Target, an archaeal YcfA family protein: MSKKLPTVSGRQTVKALVKLGFTVRTGKGDHVVLQKDHRVFSVPLHKTLKKGTLRKILKIADVTVEDFNEML

Starting antibody Fv, numbered sequentially along each chain: VH: QVQLVQSGAEVKKPGASVKVSCKASGYTDSFLNINWVRQAPGQGLEWMGWIIIKFDLPNYAQKVQGRVTMTADTSTSTAYMDLRSLRSDDTAVYYCARMGQDPLIPGLDVWGQGTTVTVSS VL: DIVMTQTPLSLSVTPGQPASISCKSSQSLDFGNGITFLYWYLQKPGQPPQLLIYKASNRFSGVPDRFSGSGSGTDFTLKISRVEAEDVGIYYCMQNLTNPYTFGQGTKVEIK

Backbone model:
Amino acid sequence: MSKKLPTVSGRQTVKALVKLGFTVRTGKGDHVVLQKDHRVFSVPLHKTLKKGTLRKILKIADVTVEDFNEML
Amino acid sequence: QVQLVQSGAEVKKPGASVKVSCKASGYTDSFLNINWVRQAPGQGLEWMGWIIIKFDLPNYAQKVQGRVTMTADTSTSTAYMDLRSLRSDDTAVYYCARMGQDPLIPGLDVWGQGTTVTVSS
Amino acid sequence: DIVMTQTPLSLSVTPGQPASISCKSSQSLDFGNGITFLYWYLQKPGQPPQLLIYKASNRFSGVPDRFSGSGSGTDFTLKISRVEAEDVGIYYCMQNLTNPYTFGQGTKVEIK
């Protein structure tokens, strides 16, 4: 089963994913688009991401909660 | 419409540092992902990294990591590249370039004029 | 690192004749759904590089239609149907699929 999802901002999520090898492709004022290989998705830049949103992002990114937590 | 204007040429001795600026104008509301690319005399292009100005969030090529710091001033839309412990093989023209606005696969679509850095004893 | 290999490294072309430049990557640059992380740049003498082709085959704004890009996977080609004097410079292919972003060695195009 997955580890406990952290409470993070959109900015913190982007920084962690960049450490995991994702590239920031572009962004608009409230979103950033990340890409690694075939995986492309948006991260909302909210001060606090909803846990459901973070879970969906990590699933699309194919990133475990454990690996994500290590990059915070 | 977006223009990138870089700071002027620099002459440095080995062991010194250099800080190159890249000011973006003609834009107010989109992300600026500024890339740094250098070109030694008579050589090809070498990517050094990028910085997202709005976040002051850099990403470096591993080859230059440890000697380079990329920072930004969001109030002036200016990116900076600080290269430390200069060696003669750091002599190059340093370019800043914007990652384009295509949401999926932007290229480097707007380039600064270049900043010549000469490192000599 | 993804290695980008251009051939030839130098071309001398009679004005009005075609030119063709090959770029091969050490890994596929294709992204799912038909997108390719391959770009072509021209660096004219004394100038910064300028974008010619994005997504392997799309001309950037203002680029004349005598320039065309093609290819997929690891093999890409830039063609100039009729070389003009203003086309002189060094042509680079570039990938931005993975960090570090890498360029080919460059192909110098000169008028004969």

All structures and binding outcomes described here were computational predictions, and none was checked by experiment.

## Mutant 1: L:Y101L

The CDR-L3 substitution L:Y101L was computed to be unfavorable (H: and L: mark the heavy and light chains; unprefixed residues belong to the target). The tyrosine only grazed T23 and R25, yet the leucine mutant could not be placed reliably on the target. Such light contacts did not explain the loss.

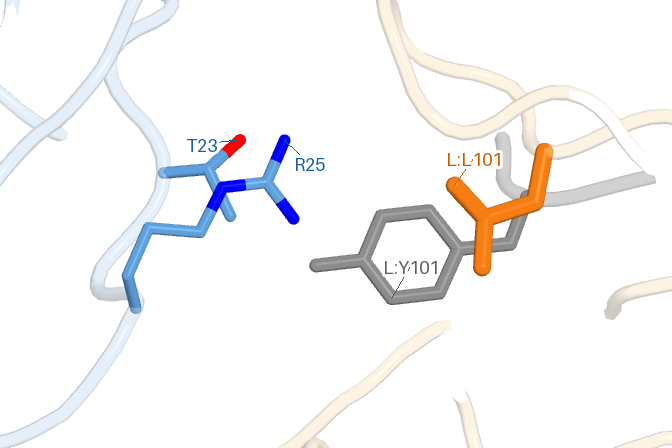
L:Y101L beside T23 and R25, with the old side chain in gray, the new one in orange and target residues in blue. Here and below, any dashes link polar atoms that lie close in one sampled model; a bond that most other predictions lack is treated as absent in the text.

## Mutant 2: H:D102A

H:D102A, in CDR-H3, was expected to reduce affinity. The aspartate made marginal contact with T26, and alanine left the binding mode uncertain. The carboxylate may have supported the loop's shape, although the contacts did not show this.

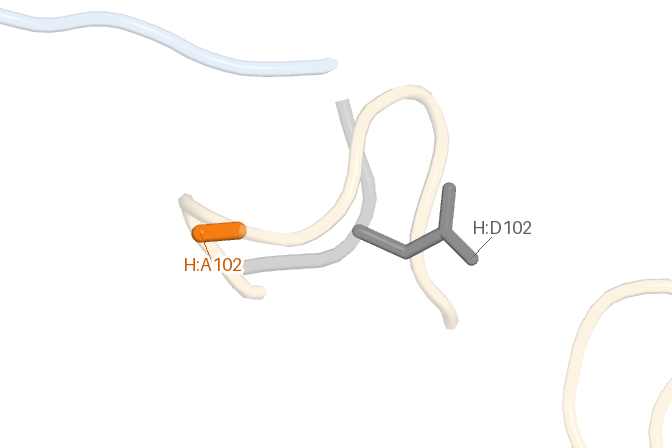
H:D102A, with no target residue near enough to be drawn.

## Mutant 3: H:L104A

Truncating another CDR-H3 side chain, with H:L104A, was computed to be unfavorable. The leucine lay at the fringe of R25 and V40, and no dependable complex emerged without it. Its sparse contacts offered no clear reason.

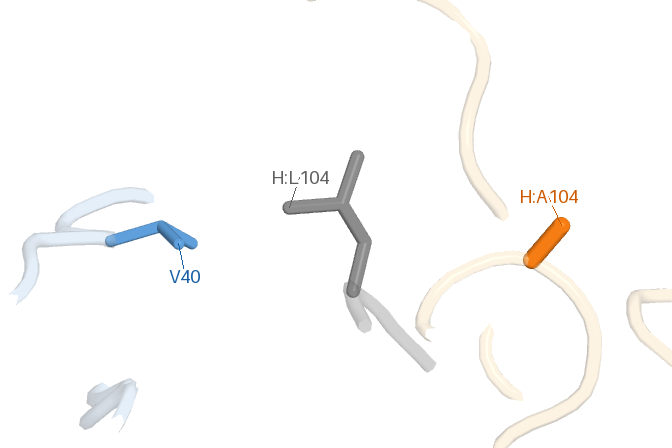
H:L104A near V40, overlaid on the earlier design's pose.

## Mutant 4: H:L57D/L:F31L

The pair H:L57D/L:F31L was expected to reduce affinity. H:L57 in CDR-H2 had rested against K15, and L:F31 in CDR-L1 against D37, H38 and V40. Although aspartate could in principle pair with K15, the mutant had no well-defined placement. Lost packing at either site might have been responsible.

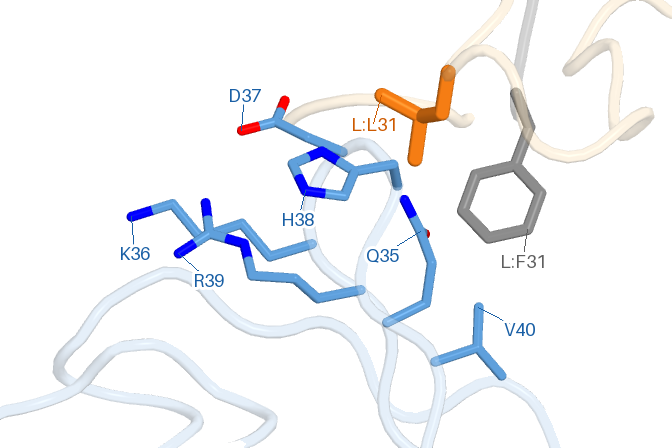
L:F31L beside the target segment Q35 to V40, overlaid on the earlier design's pose.

## Mutant 5: H:P103N/L:N96Y

H:P103N/L:N96Y, which altered both CDR3 loops, was computed to be unfavorable. H:P103 had brushed T26, while L:N96 hydrogen-bonded to R25 through its own backbone. No reliable complex was obtained, perhaps because removing proline loosened one loop or the bulky tyrosine disturbed the other.

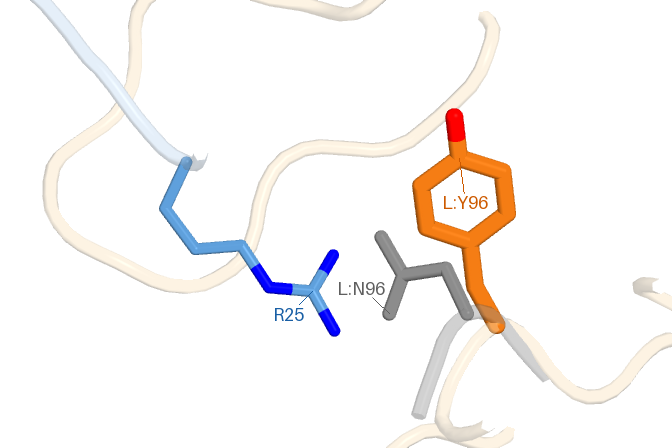
L:N96Y next to R25.

## Mutant 6: H:F31N/H:N33E

In CDR-H1, H:F31N/H:N33E was expected to reduce affinity, so the starting Fv remained the working design. H:F31 had packed against G27, K28, V32 and L45, and H:N33 had hydrogen-bonded to the V24 backbone. The mutant's orientation was unresolved. Losing the aromatic surface and placing a charge beside V24 were both plausible causes.

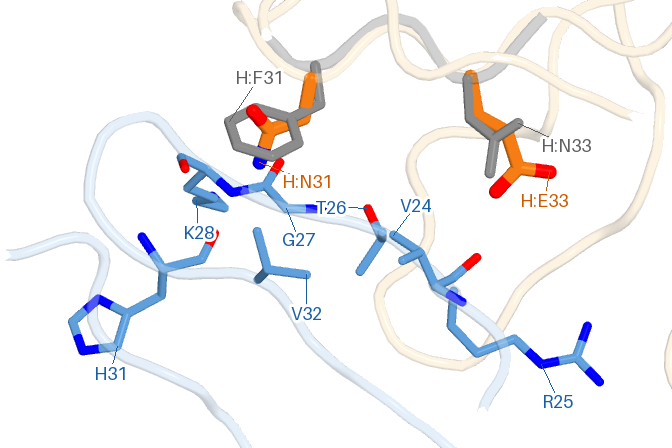
H:F31N/H:N33E with V24 to K28, H31 and V32, overlaid on the earlier design's pose.

## Mutant 7: H:N33I

The single substitution H:N33I was computed to be strongly favorable and became the working design. The hydrogen bond to the V24 backbone gave way to packing against T26, and the binder shifted on the target. H:F31 gained contact with target H31, H:F55 met D30, and the H:D56 backbone bonded to R11, whereas H:W50 left V18 and H:I52 left V24. A branched nonpolar side chain apparently suited this spot better than an amide, possibly through the rearrangement as much as its own contact.

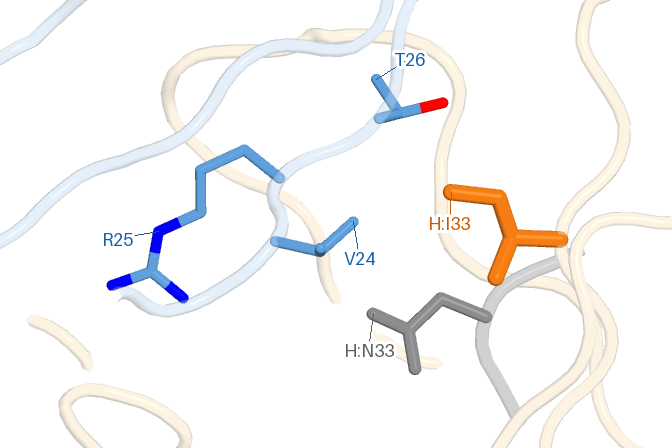
H:N33I alongside V24, R25 and T26.

## Mutant 8: H:I52L

H:I52L, in CDR-H2, was expected to reduce affinity sharply and was not retained. A faint contact with V32 was exchanged for an equally faint one with V24. Elsewhere, H:F31 lost K28 and target H31 while gaining V24, H:I33 also reached V24, and H:F55 traded D30 for R11. Moving the side chain's branch point may thus have unsettled the neighboring aromatic residues.

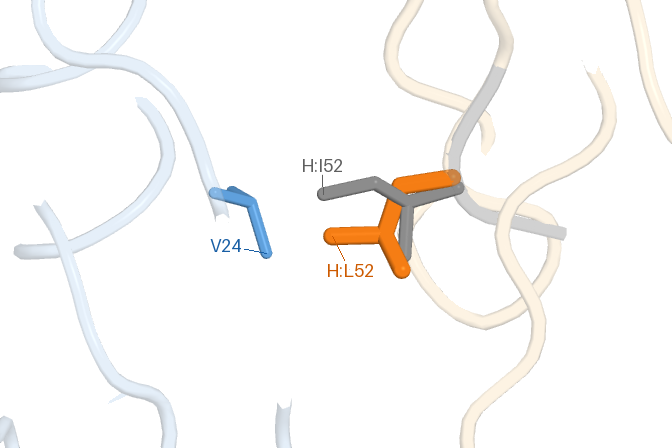
H:I52L near V24, with the old binder overlaid on the new pose.

## Mutant 9: H:F31Y/L:F31L

H:F31Y/L:F31L was expected to enhance affinity, and both substitutions were carried forward. H:Y31 kept G27 and K28, gave up V32 and L45, packed against T26 and hydrogen-bonded to the backbone of target H31. The smaller L:L31 retained D37 but lost Q35, H38 and V40. Packing also formed between H:I33 and V24, H:W50 and V18, and H:I52 and V32. A hydroxyl able to engage exposed backbone was a plausible source of the gain, but neither substitution was tested alone.

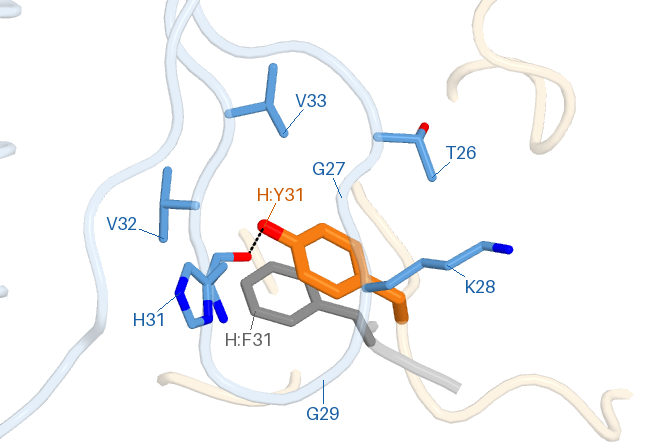
H:F31Y with T26 to G29 and H31 to V33 of the target.

## Mutant 10: H:F55L/H:L57T

The CDR-H2 pair H:F55L/H:L57T was computed to be highly unfavorable and was set aside. H:F55 had covered D30, V32 and L45 while its backbone bonded to R11, and H:L57 had lain against the helix residues R11, V14 and K15. The mutant gave no trustworthy binding mode, suggesting that one or both positions needed their nonpolar bulk.

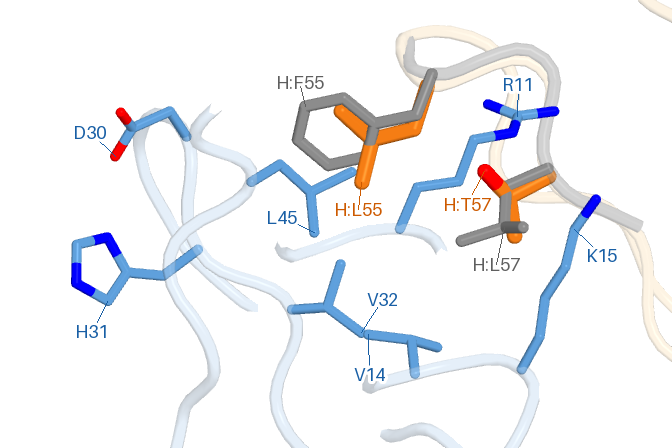
H:F55L/H:L57T with R11, V14, K15, D30 to V32 and L45, overlaid on the earlier design's pose.

## Mutant 11: H:P58Q/H:Q101N

H:P58Q/H:Q101N was computed to be roughly neutral, leaving the working design unchanged. H:Q58 lost the proline's slight contact with R11, and H:N101 skimmed T26 as glutamine had. H:D29 gained a salt bridge to K28, and the H:Y31 hydrogen bond moved from the backbone of target H31 to that of R25. Both substituted positions appeared peripheral.

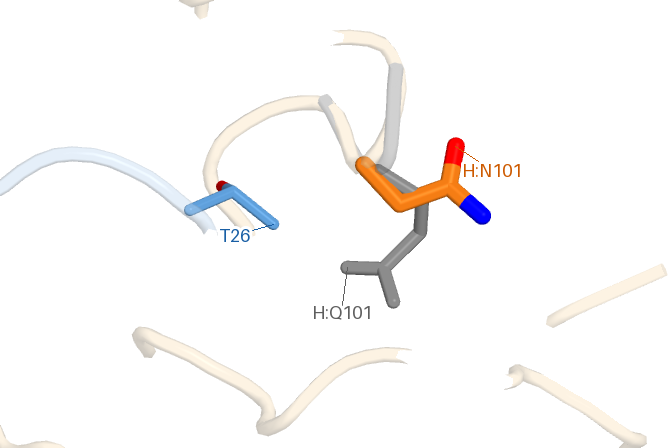
H:Q101N near T26.

## Mutant 12: H:Y31R/H:I52W

A large reduction in affinity was expected for H:Y31R/H:I52W, which was discarded. Arginine replaced the tyrosine's contacts with hydrogen bonds to T26 and the G27 and G29 backbones, while tryptophan extended beyond V32 to D30 and L45. However, H:I33 lost V24, H:W50 lost V18, and H:K54 lost its bond to the G29 backbone. The new contacts seemingly did not make up for those displaced.

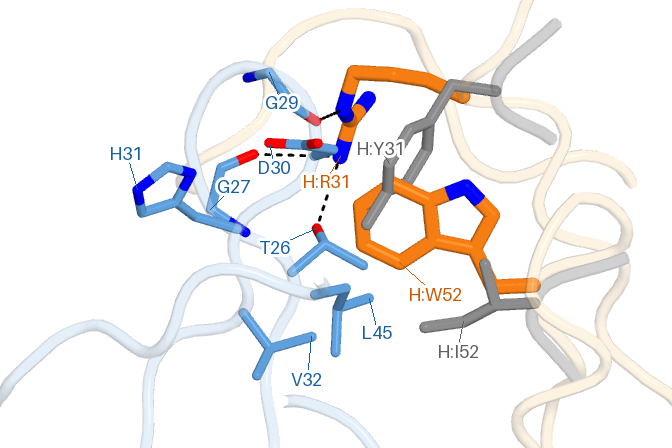
H:Y31R/H:I52W with T26, G27, G29 to V32 and L45, the old binder overlaid on the new pose.

## Mutant 13: L:L31N/L:L97T

L:L31N/L:L97T was computed to be favorable and became the working design. L:N31 still packed against D37 and added a backbone-to-backbone hydrogen bond with H38. L:T97, like leucine, scarcely reached T23 and R25. In the heavy chain, H:I33 gained T26, H:F55 gained target H31 and H:M99 gained V24, while H:L57 lost K15. Asparagine may have let CDR-L1 settle against this polar target loop, although its effect could not be separated from that of L:L97T.

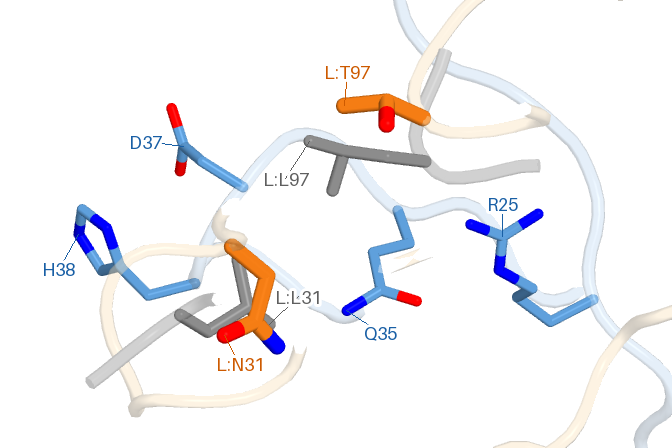
L:L31N/L:L97T with R25, Q35, D37 and H38.

## Mutant 14: H:L57V

Affinity was expected to change little with H:L57V, and leucine was kept. The shorter valine held R11 but no longer packed against V14. H:S30 and H:Y31 bonded to the G27 backbone and H:P103 met V33, perhaps offsetting the loss of K28 by H:Y31 and of V24 and R25 by H:I33.

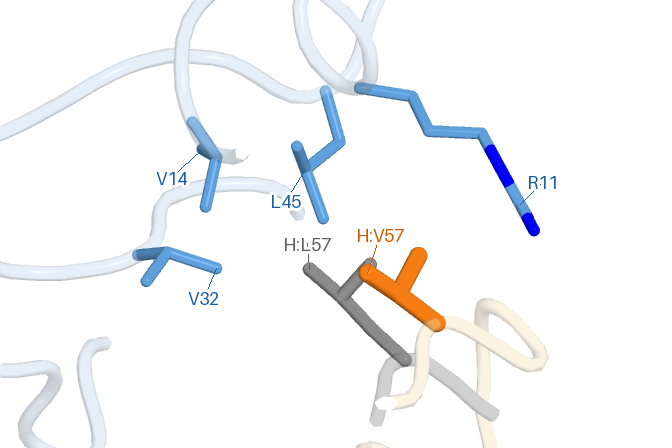
H:L57V with R11, V14, V32 and L45.

## Mutant 15: L:T97F/L:N99L

In CDR-L3, L:T97F/L:N99L was computed to be markedly unfavorable and was not adopted. Phenylalanine gained packing against D37, but L:L99 lost the asparagine's hydrogen bond to T23 and lay only loosely near V18, F22 and T23. Although H:L57 regained K15, H:Y31 lost its bond to target H31, H:I33 lost R25 and H:I52 lost V32. Either the missing polar anchor or the added bulk could have disturbed the heavy chain's fit.

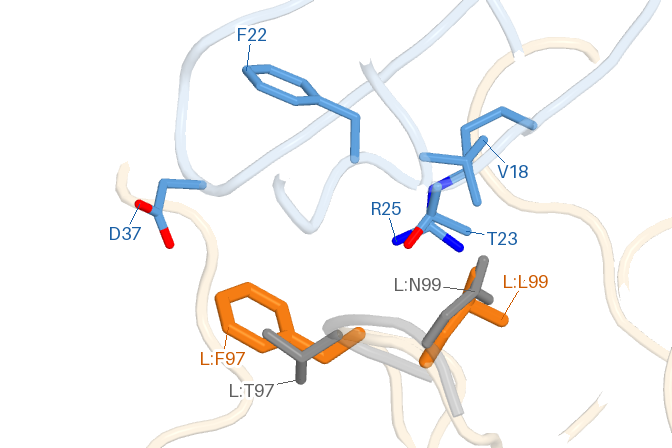
L:T97F/L:N99L with V18, F22, T23, R25 and D37.

## Mutant 16: H:I33D/L:N96I

H:I33D/L:N96I was expected to reduce affinity greatly, and the working design stood. H:I33 had packed along V24, R25 and T26, and the L:N96 backbone had bonded to R25. The mutant could not be positioned with confidence. As in mutant 6, an acid at heavy-chain position 33 may have been costly to bury, but each case included a second substitution.

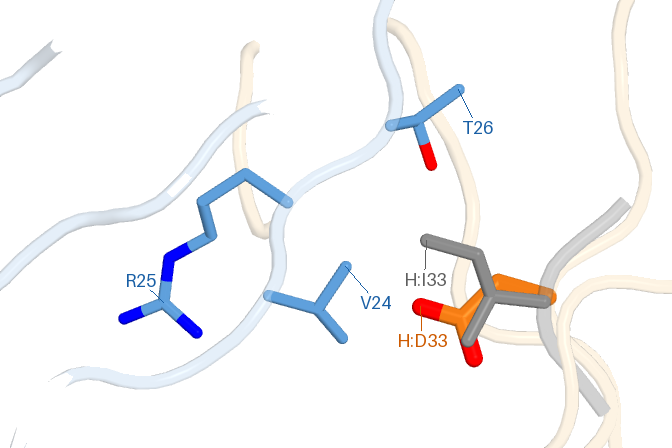
H:I33D with V24, R25 and T26, overlaid on the earlier design's pose.

## Mutant 17: H:F55N/L:T98N

H:F55N/L:T98N was computed to be strongly unfavorable and was not kept. H:F55 had spanned target D30, H31, V32 and L45, and L:T98 had hydrogen-bonded to the G21 backbone. No convincing complex remained. Together with mutant 10, this suggested a need for the aromatic ring, although neither mutant isolated it.

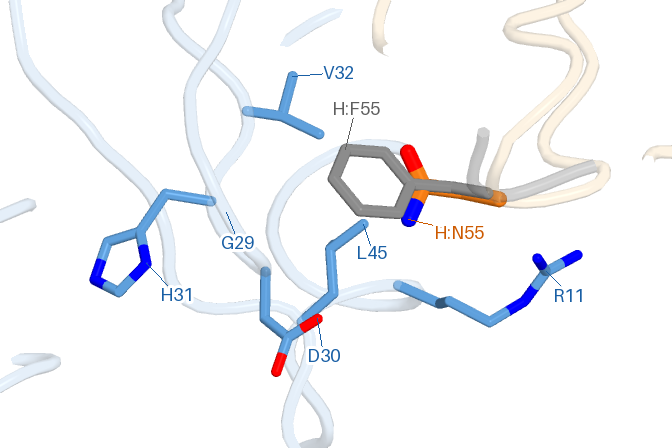
H:F55N with R11, G29 to V32 and L45.

## Resulting design and target preferences

The best design was mutant 13, which carried H:F31Y/H:N33I/L:F31N/L:L97T relative to the start. Its interface was predicted with confidence, and its affinity was expected to be greatly enhanced.

Final sequence: VH: QVQLVQSGAEVKKPGASVKVSCKASGYTDSYLIINWVRQAPGQGLEWMGWIIIKFDLPNYAQKVQGRVTMTADTSTSTAYMDLRSLRSDDTAVYYCARMGQDPLIPGLDVWGQGTTVTVSS VL: DIVMTQTPLSLSVTPGQPASISCKSSQSLDNGNGITFLYWYLQKPGQPPQLLIYKASNRFSGVPDRFSGSGSGTDFTLKISRVEAEDVGIYYCMQNTTNPYTFGQGTKVEIK

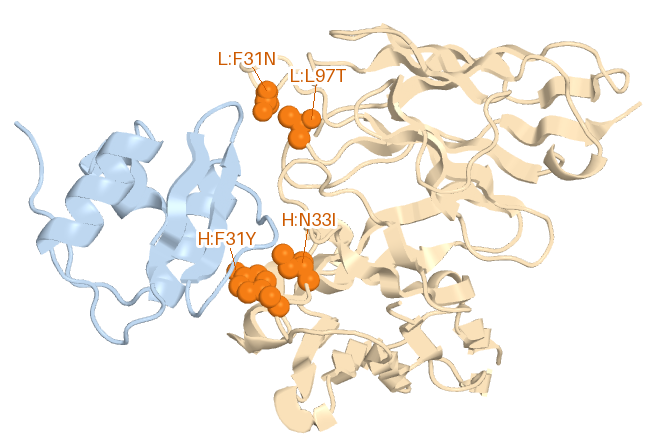
The final complex, with the target in pale blue, the binder in pale orange and side chains that differ from the start as orange spheres.

The predictions favored nonpolar packing on the V24 to T26 stretch, supplied chiefly by H:I33, the only substitution shown to be favorable alone, with H:W50, H:I52 and H:M99 alongside. They also favored aromatic residues around the adjoining glycine-rich loop: H:Y31, which combined packing with a bond to the target backbone, and H:F55, which reached V32 and L45. At H:L57, facing the helix, either leucine or valine was tolerated.

In the light chain, the preferred design used small polar residues, with L:N31 at D37 and H38, L:N96 at R25, L:T98 at G21 and L:N99 at T23. The predictions argued against H:I52L and against trimming L:Y101, H:D102 or H:L104, however minor their contacts looked. On the weaker evidence of paired substitutions, they also disfavored acids at heavy-chain position 33, removal of the rings at heavy-chain positions 31 and 55, and bulky or nonpolar replacements for the polar residues of CDR-L3.